# Nanobody variants against the heat-inducible transcription repressor HrcA

Target, HrcA from Lactobacillaceae: MLTDRQSLILATIVKDYAKNGKAVGSKTLLQDLDLGVSSATIRNEMAVLEDRGLLQKSIHLLEECLRKADIAITLIG

Starting nanobody, numbered sequentially along the chain: EVQLVESGGGLVQPGGSLRLSCAASGFTISDYFMAWFRQAPGKEREGVSGIDIEIGRTYYADSVKGRFTISSDNAKNTVYLQMNSLRPEDTAVYYCAREDDFVWYQLKENDDTYWGKGTLVTVSS

Folding the sequences together gives this model.
């Protein structure tokens, strides 16, 4: 079961990837979400998500959905 | 200024071992996510291994798990990649990288990545 913070981090990463085609890092998450914790804390939360396969699997599922929708993700910027 | 200098590359037979070193200057490696990437001829650069020294976490691409080990010597400001059981498909230029923001979950480079010069590893009979 994910904590509220873990769920927010996961959702933010997935939403930003869908919008921008870019990974969102721990410093960016700390700034954008104003979580009141250190970047090391955010990185530990991201590590828990990665240990459970949730980060990589969620991005892979999103990429598959976008490919099926015939939407090209631009890497220009 | 930020510099990353790789060394330890060379020619090795399949099943052999090499140890790569990345000497960093201009910053403290424990403040950043440090990683190794590689690029084989005609292929995109791909993530190999990474280390978050501050929280004590290491990461590996599936293709190298169990064979490669990333480590650091903080006093020497140096990151290492021990490569064992090498295969011909491990042939590539290996790059040390500093990432200002942690994004390992894609095994891909970030816009803000600082790169070393690279060191060539050739695995061949």
């Amino acid at each position: 079961m994910l904590t509220d913070r873990q769920s927010l981090i996961l959702a933010t990463i997935v939403k930003d990837y869908a919008k921008n085609g870019k990974a969102v890092g721990s410093k960016t998450l700390l700034q954008d979400l104003d979580l009141g914790v250190s970047s090391a804390t955010i990185r530990n939360e991201m590590a828990v998500l990665e240990d459970r396969g949730l980060l990589q699997k969620s991005i892979h599922l999103l990429e598959e959905c976008l490919r099926k929708a015939d939407i090209a993700i631009t890497l220009i910027g | 200024e930020v510099q990353l200098v790789e060394s330890g590359g060379g020619l090795v037979q399949p099943g052999g071992s090499l140890r790569l070193s990345c000497a960093a200057s201009g910053f403290t490696i424990s403040d950043y996510f440090m990683a190794w990437f590689r690029q084989a001829p005609g292929k995109e650069r791909e993530g190999v291994s990474g280390i978050d020294i501050e929280i004590g976490r290491t990461y590996y691409a599936d293709s190298v798990k169990g064979r490669f080990t990333i480590s650091s010597d903080n006093a020497k400001n140096t990151v290492y990649l021990q490569m064992n059981s090498l295969r011909p498909e491990d042939t590539a230029v290996y790059y040390c990288a500093r990432e200002d923001d942690f994004v390992w979950y894609q095994l891909k480079e970030n816009d803000d990545t600082y790169w070393g010069k690279g060191t060539l590893v050739t695995v061949s009979s």

Every structure and outcome here comes from computation, not from an assay.

## CDR2 and the tip of CDR3

The binder change D52G lowers predicted affinity. D52 lies in CDR2, where it rests against target R43 and forms a salt bridge with it. Glycine offers neither contact, and the variant cannot be placed reliably on the target.

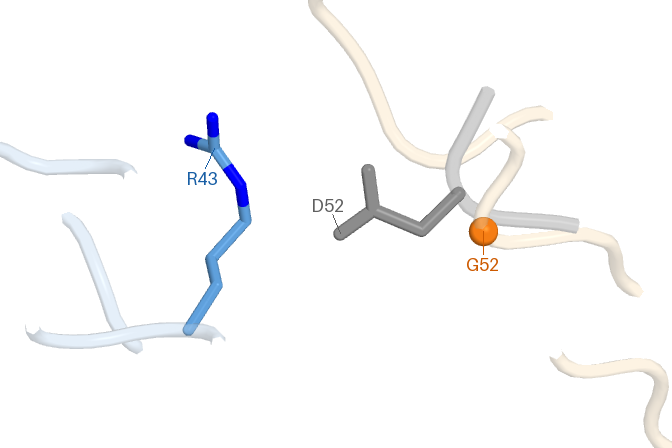
D52G beside target R43, with the old side chain in gray, the new one in orange and target residues in blue. Only one of the repeated predictions is pictured each time, with dashes for its possible hydrogen bonds; only those that persist from model to model count as bonds in the text.

With Y105W, in CDR3, predicted affinity is essentially unchanged. Tyrosine contacts target I13, A23, M46, L55 and I59 and hydrogen-bonds to the V24 backbone. Tryptophan keeps I13 and A23 and adds Y17, so this largely hydrophobic patch appears to accept either ring. The change is not kept.

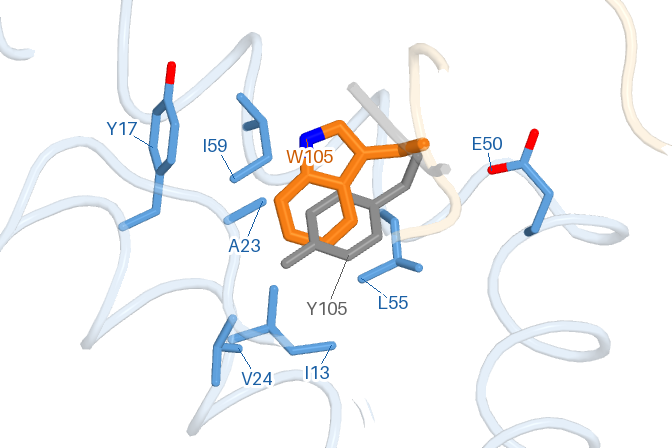
Y105W with target I13, Y17, A23, V24, L55 and I59.

V103G also leaves the prediction about level. Valine packs against target A23, whereas glycine only grazes V24, G25 and M46. Binder F102 loses target M46 and binder Y105 loses target L55, but a new salt bridge from binder R57 to target E50 may compensate. The starting sequence remains the best design so far.

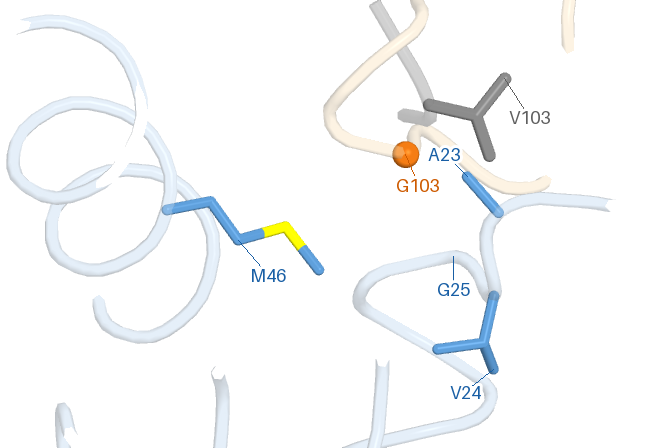
V103G with target A23, V24, G25 and M46.

D101Q is favored by the calculation and is carried forward. Both side chains lie against target G25 and K27 and hydrogen-bond to the backbone of S26, K27 and T28. An additional bond to T28 disappears, as does one from the binder D100 backbone to target K27, while the binder F102 backbone gains one to target S26. The longer, neutral amide may fit this run of backbone groups more comfortably.

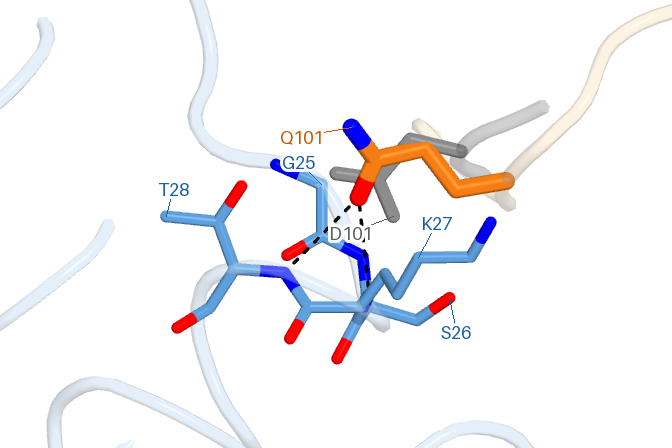
D101Q with target G25, S26, K27 and T28.

Y105P raises predicted affinity and joins the best design so far. Tyrosine now contacts target A23, L55 and I59, while proline contacts Y17 and A23. The neighboring binder W104 gives up packing on target E50, reaches Y17 and I59, and pairs its backbone with that of V24. Proline restricts the backbone and frees space, which may let W104 settle into the hydrophobic patch.

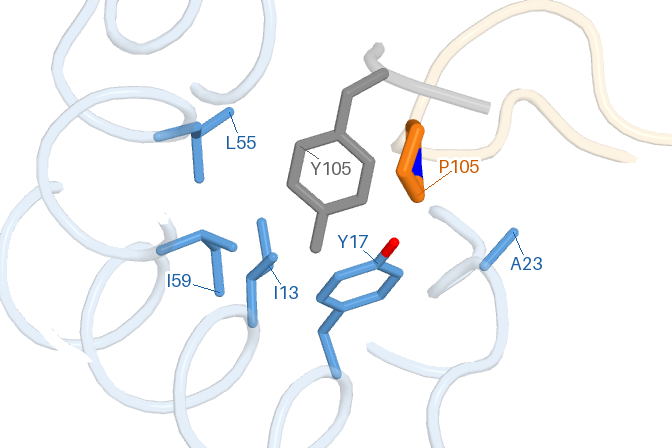
Y105P with target I13, Y17, A23, L55 and I59.

## Flanking positions in the three loops

The calculation disfavors R57K, in CDR2. Lysine preserves the salt bridge to target D51 but loses arginine's packing against A47. Binder V103 also loses target G25, and binder W104 returns to target E50, giving up Y17 and its backbone bond to V24. Positive charge alone therefore seems insufficient here, and arginine stays.

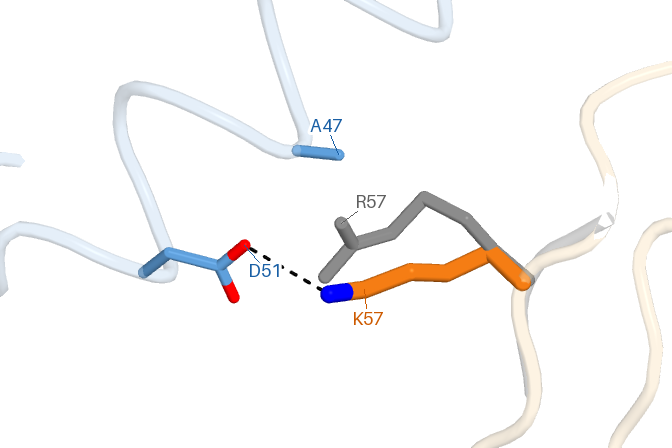
R57K with target A47 and D51.

For K108E, in CDR3, predicted affinity rises, and the change is kept. Lysine only brushes target A23, whereas glutamate packs against it. No salt bridge appears, so the contacts do not show whether the charge reversal itself helps.

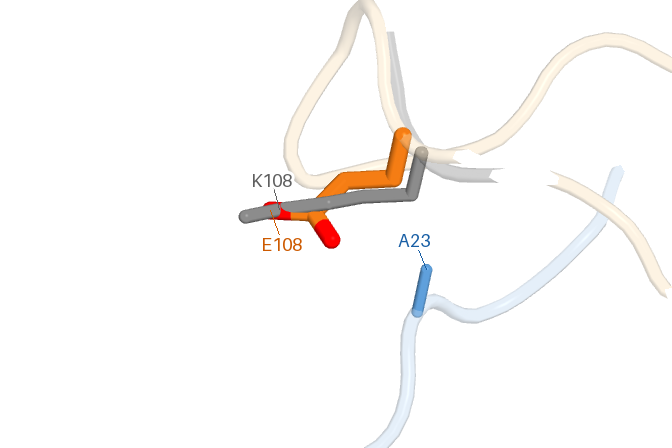
K108E beside target A23.

I29F, in CDR1, lowers predicted affinity and is dropped. Neither side chain makes lasting contact with the target, and the only difference is that binder W104 gains packing on target Q56. The contacts do not explain this result.

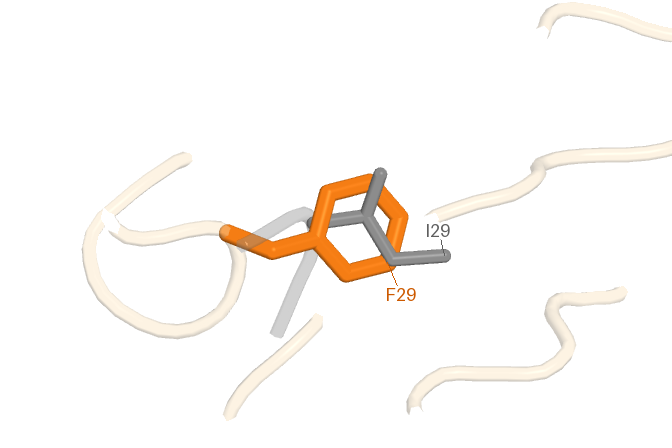
I29F, with no target residue near enough to be drawn.

## The central stretch of CDR3

With Q101V, predicted affinity falls sharply. Valine has no polar group to replace glutamine's hydrogen bonds to the backbone of target S26, K27 and T28, and it lies against R43 instead. Binder L-shaped contacts are not recovered elsewhere: F102 trades a hydrogen bond to target S26 for packing, and binder V103 loses target V24 and G25. Glutamine, which is retained, probably helps hold the two loops in register.

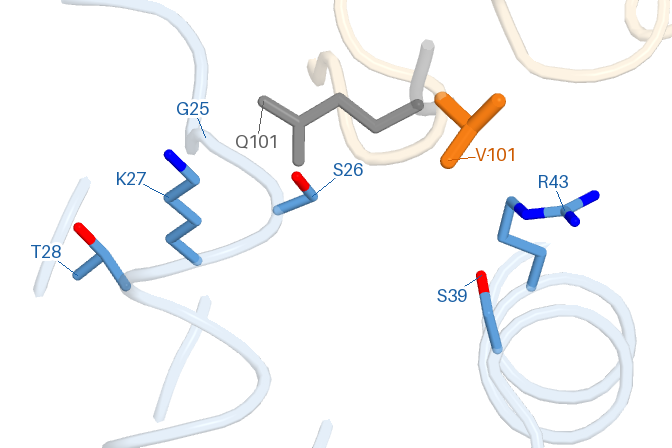
Q101V with target G25, S26, K27, T28 and R43.

The combination of Q101D, F102Y and E109R is disfavored by the calculation. Aspartate bonds to target S26 and K27 but misses the T28 backbone. Tyrosine keeps phenylalanine's packing on target R43 and M46 and adds a hydrogen bond to E50, while binder W104 loses its own bond to E50. Position 109 makes no stable contact either way. The aspartate result is consistent with the earlier preference for glutamine, but the three effects cannot be separated, and none of the changes is kept.

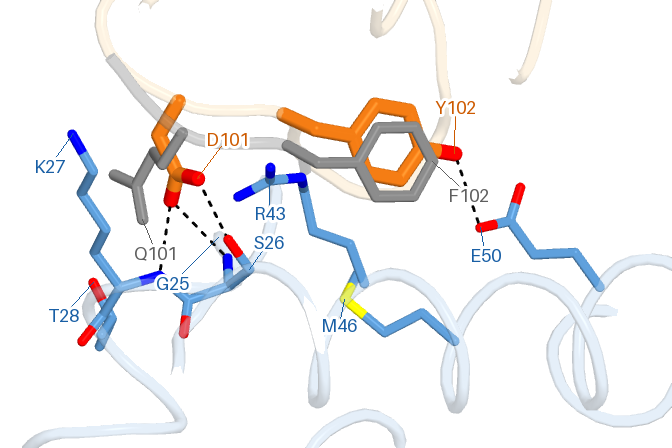
F102Y and Q101D with target G25, S26, K27, T28, R43, M46 and E50.

Together, F102L, Q106N and N110S raise predicted affinity, and all three enter the best design so far. Leucine reproduces phenylalanine's packing on target R43 and M46 and its backbone bonds to S26, so an aromatic ring appears unnecessary. Position 106 only skims target E50 before and after, and position 110 has no lasting contact. The contacts neither explain the gain nor assign it to one change.

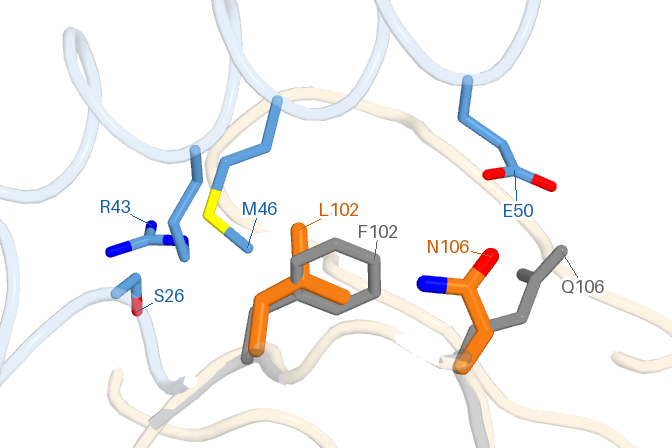
F102L and Q106N with target S26, R43, M46 and E50.

W104Q causes a large fall in predicted affinity. By this stage tryptophan spans target I13, Y17, L55, Q56 and I59, hydrogen-bonds to E50 and pairs its backbone with V24. Glutamine can form hydrogen bonds but lacks the broad nonpolar face that this patch seems to need. No dependable binding geometry emerges, and tryptophan stays.

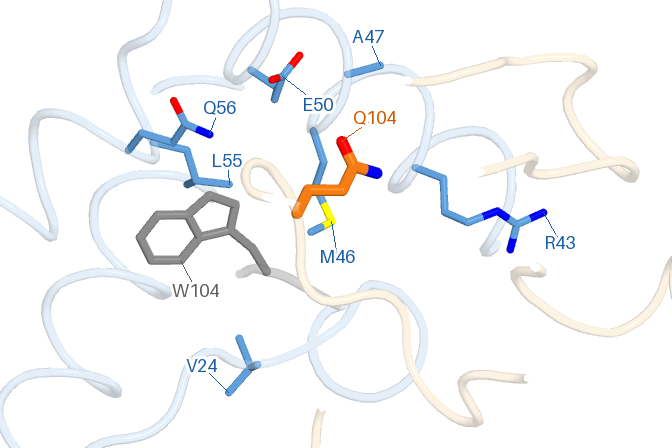
W104Q with target V24, R43, M46, A47, E50, L55 and Q56.

A variant carrying I55S, Q101N and W104I is strongly disfavored by the calculation. In CDR2, isoleucine's packing on target A40, R43 and N44 shrinks to a faint contact between serine and N44, and binder E54 loses its salt bridge to target R43. Asparagine preserves the bonds from position 101 to the target backbone. Isoleucine at 104 reaches only target M46 and E50, leaving the tryptophan's patch uncovered. Lost packing at 55 and 104 is a plausible cause, although no change is isolated, and all three are dropped.

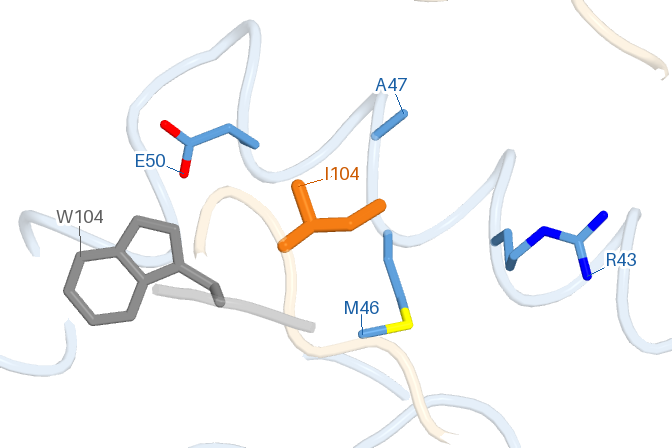
W104I with target R43, M46, A47 and E50, the old binder being overlaid on the new pose.

Predicted affinity falls steeply with L102K. Leucine lies against target R43 and M46 while its backbone bonds to S26. Lysine would bring a positive charge close to that arginine and into a partly nonpolar site. This explanation is tentative, because the variant has no reliable modelled position, and leucine is retained.

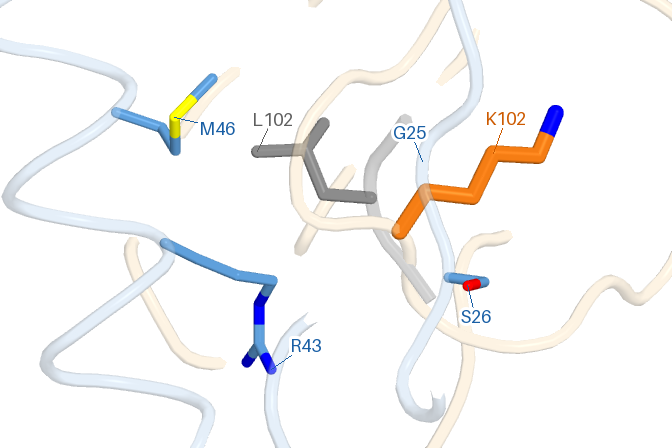
L102K with target G25, S26, R43 and M46.

## CDR2 around target R43

D52E is heavily disfavored by the calculation and is not kept. Glutamate has the same charge as the aspartate that bridges to target R43, but it is one methylene longer. As with glycine, the binder cannot be placed with confidence, which suggests that the site depends on reach as well as charge.

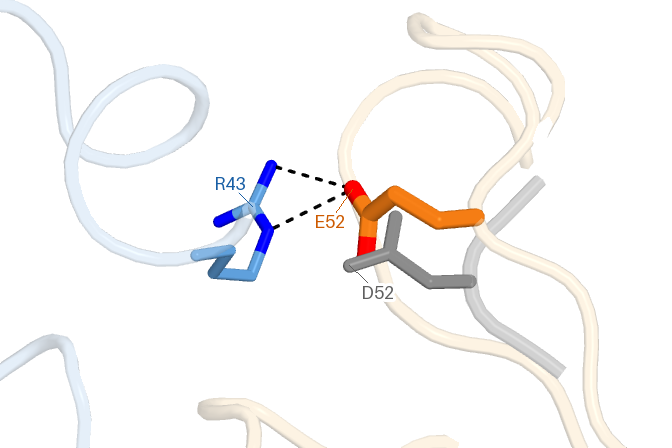
D52E beside target R43.

With I55L, predicted affinity drops substantially, so isoleucine stays. Both side chains contact target A40, R43 and N44, and the contacts therefore do not account for the size of the effect. Isoleucine branches nearer the backbone, which may fit this helix surface better or help shape CDR2.

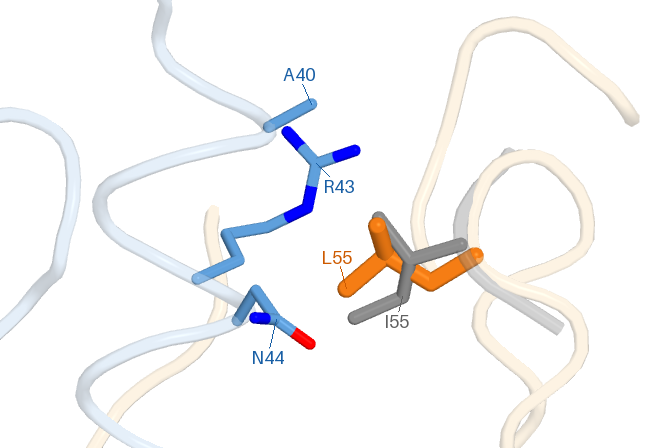
I55L with target A40, R43 and N44.

## The resulting design and the preferences of HrcA

The best design overall carries D101Q, F102L, Y105P, Q106N, K108E and N110S. Its predicted affinity is far above that of the start, and its interface is modelled with confidence.

Final sequence: EVQLVESGGGLVQPGGSLRLSCAASGFTISDYFMAWFRQAPGKEREGVSGIDIEIGRTYYADSVKGRFTISSDNAKNTVYLQMNSLRPEDTAVYYCAREDQLVWPNLEESDDTYWGKGTLVTVSS

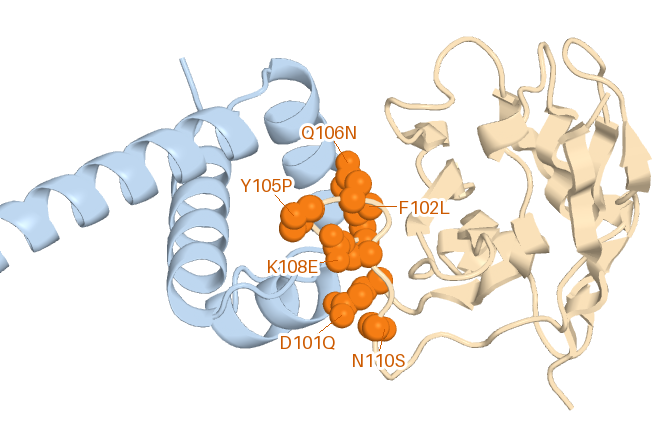
The final complex, with the target in pale blue, the binder in pale orange and side chains that differ from the start as orange spheres.

Along the target helix bearing R43, the predictions favor the original CDR2. Binder D52 supplies a short acidic side chain that, with E54, pairs with target R43. Binder I55 supplies a β-branched hydrophobic group against target A40, R43 and N44, and binder R57 both covers target A47 and bridges to D51.

In CDR3, the predictions favor glutamine at 101 to bond with the backbone of target S26 to T28, and a nonpolar residue such as leucine at 102 against target R43 and M46. They favor tryptophan at 104 across target I13, Y17, L55, Q56 and I59, with proline at 105 and glutamate at 108 beside target A23. Position 103 appears more tolerant, though it is tested only early on.

The calculations argue against valine at 101, lysine at 102, a smaller side chain at 104 and phenylalanine at 29. They also disfavor removing the acid at 52 and the seemingly conservative CDR2 changes D52E, I55L and R57K, where matching charge or hydrophobicity without matching shape appears not to be enough.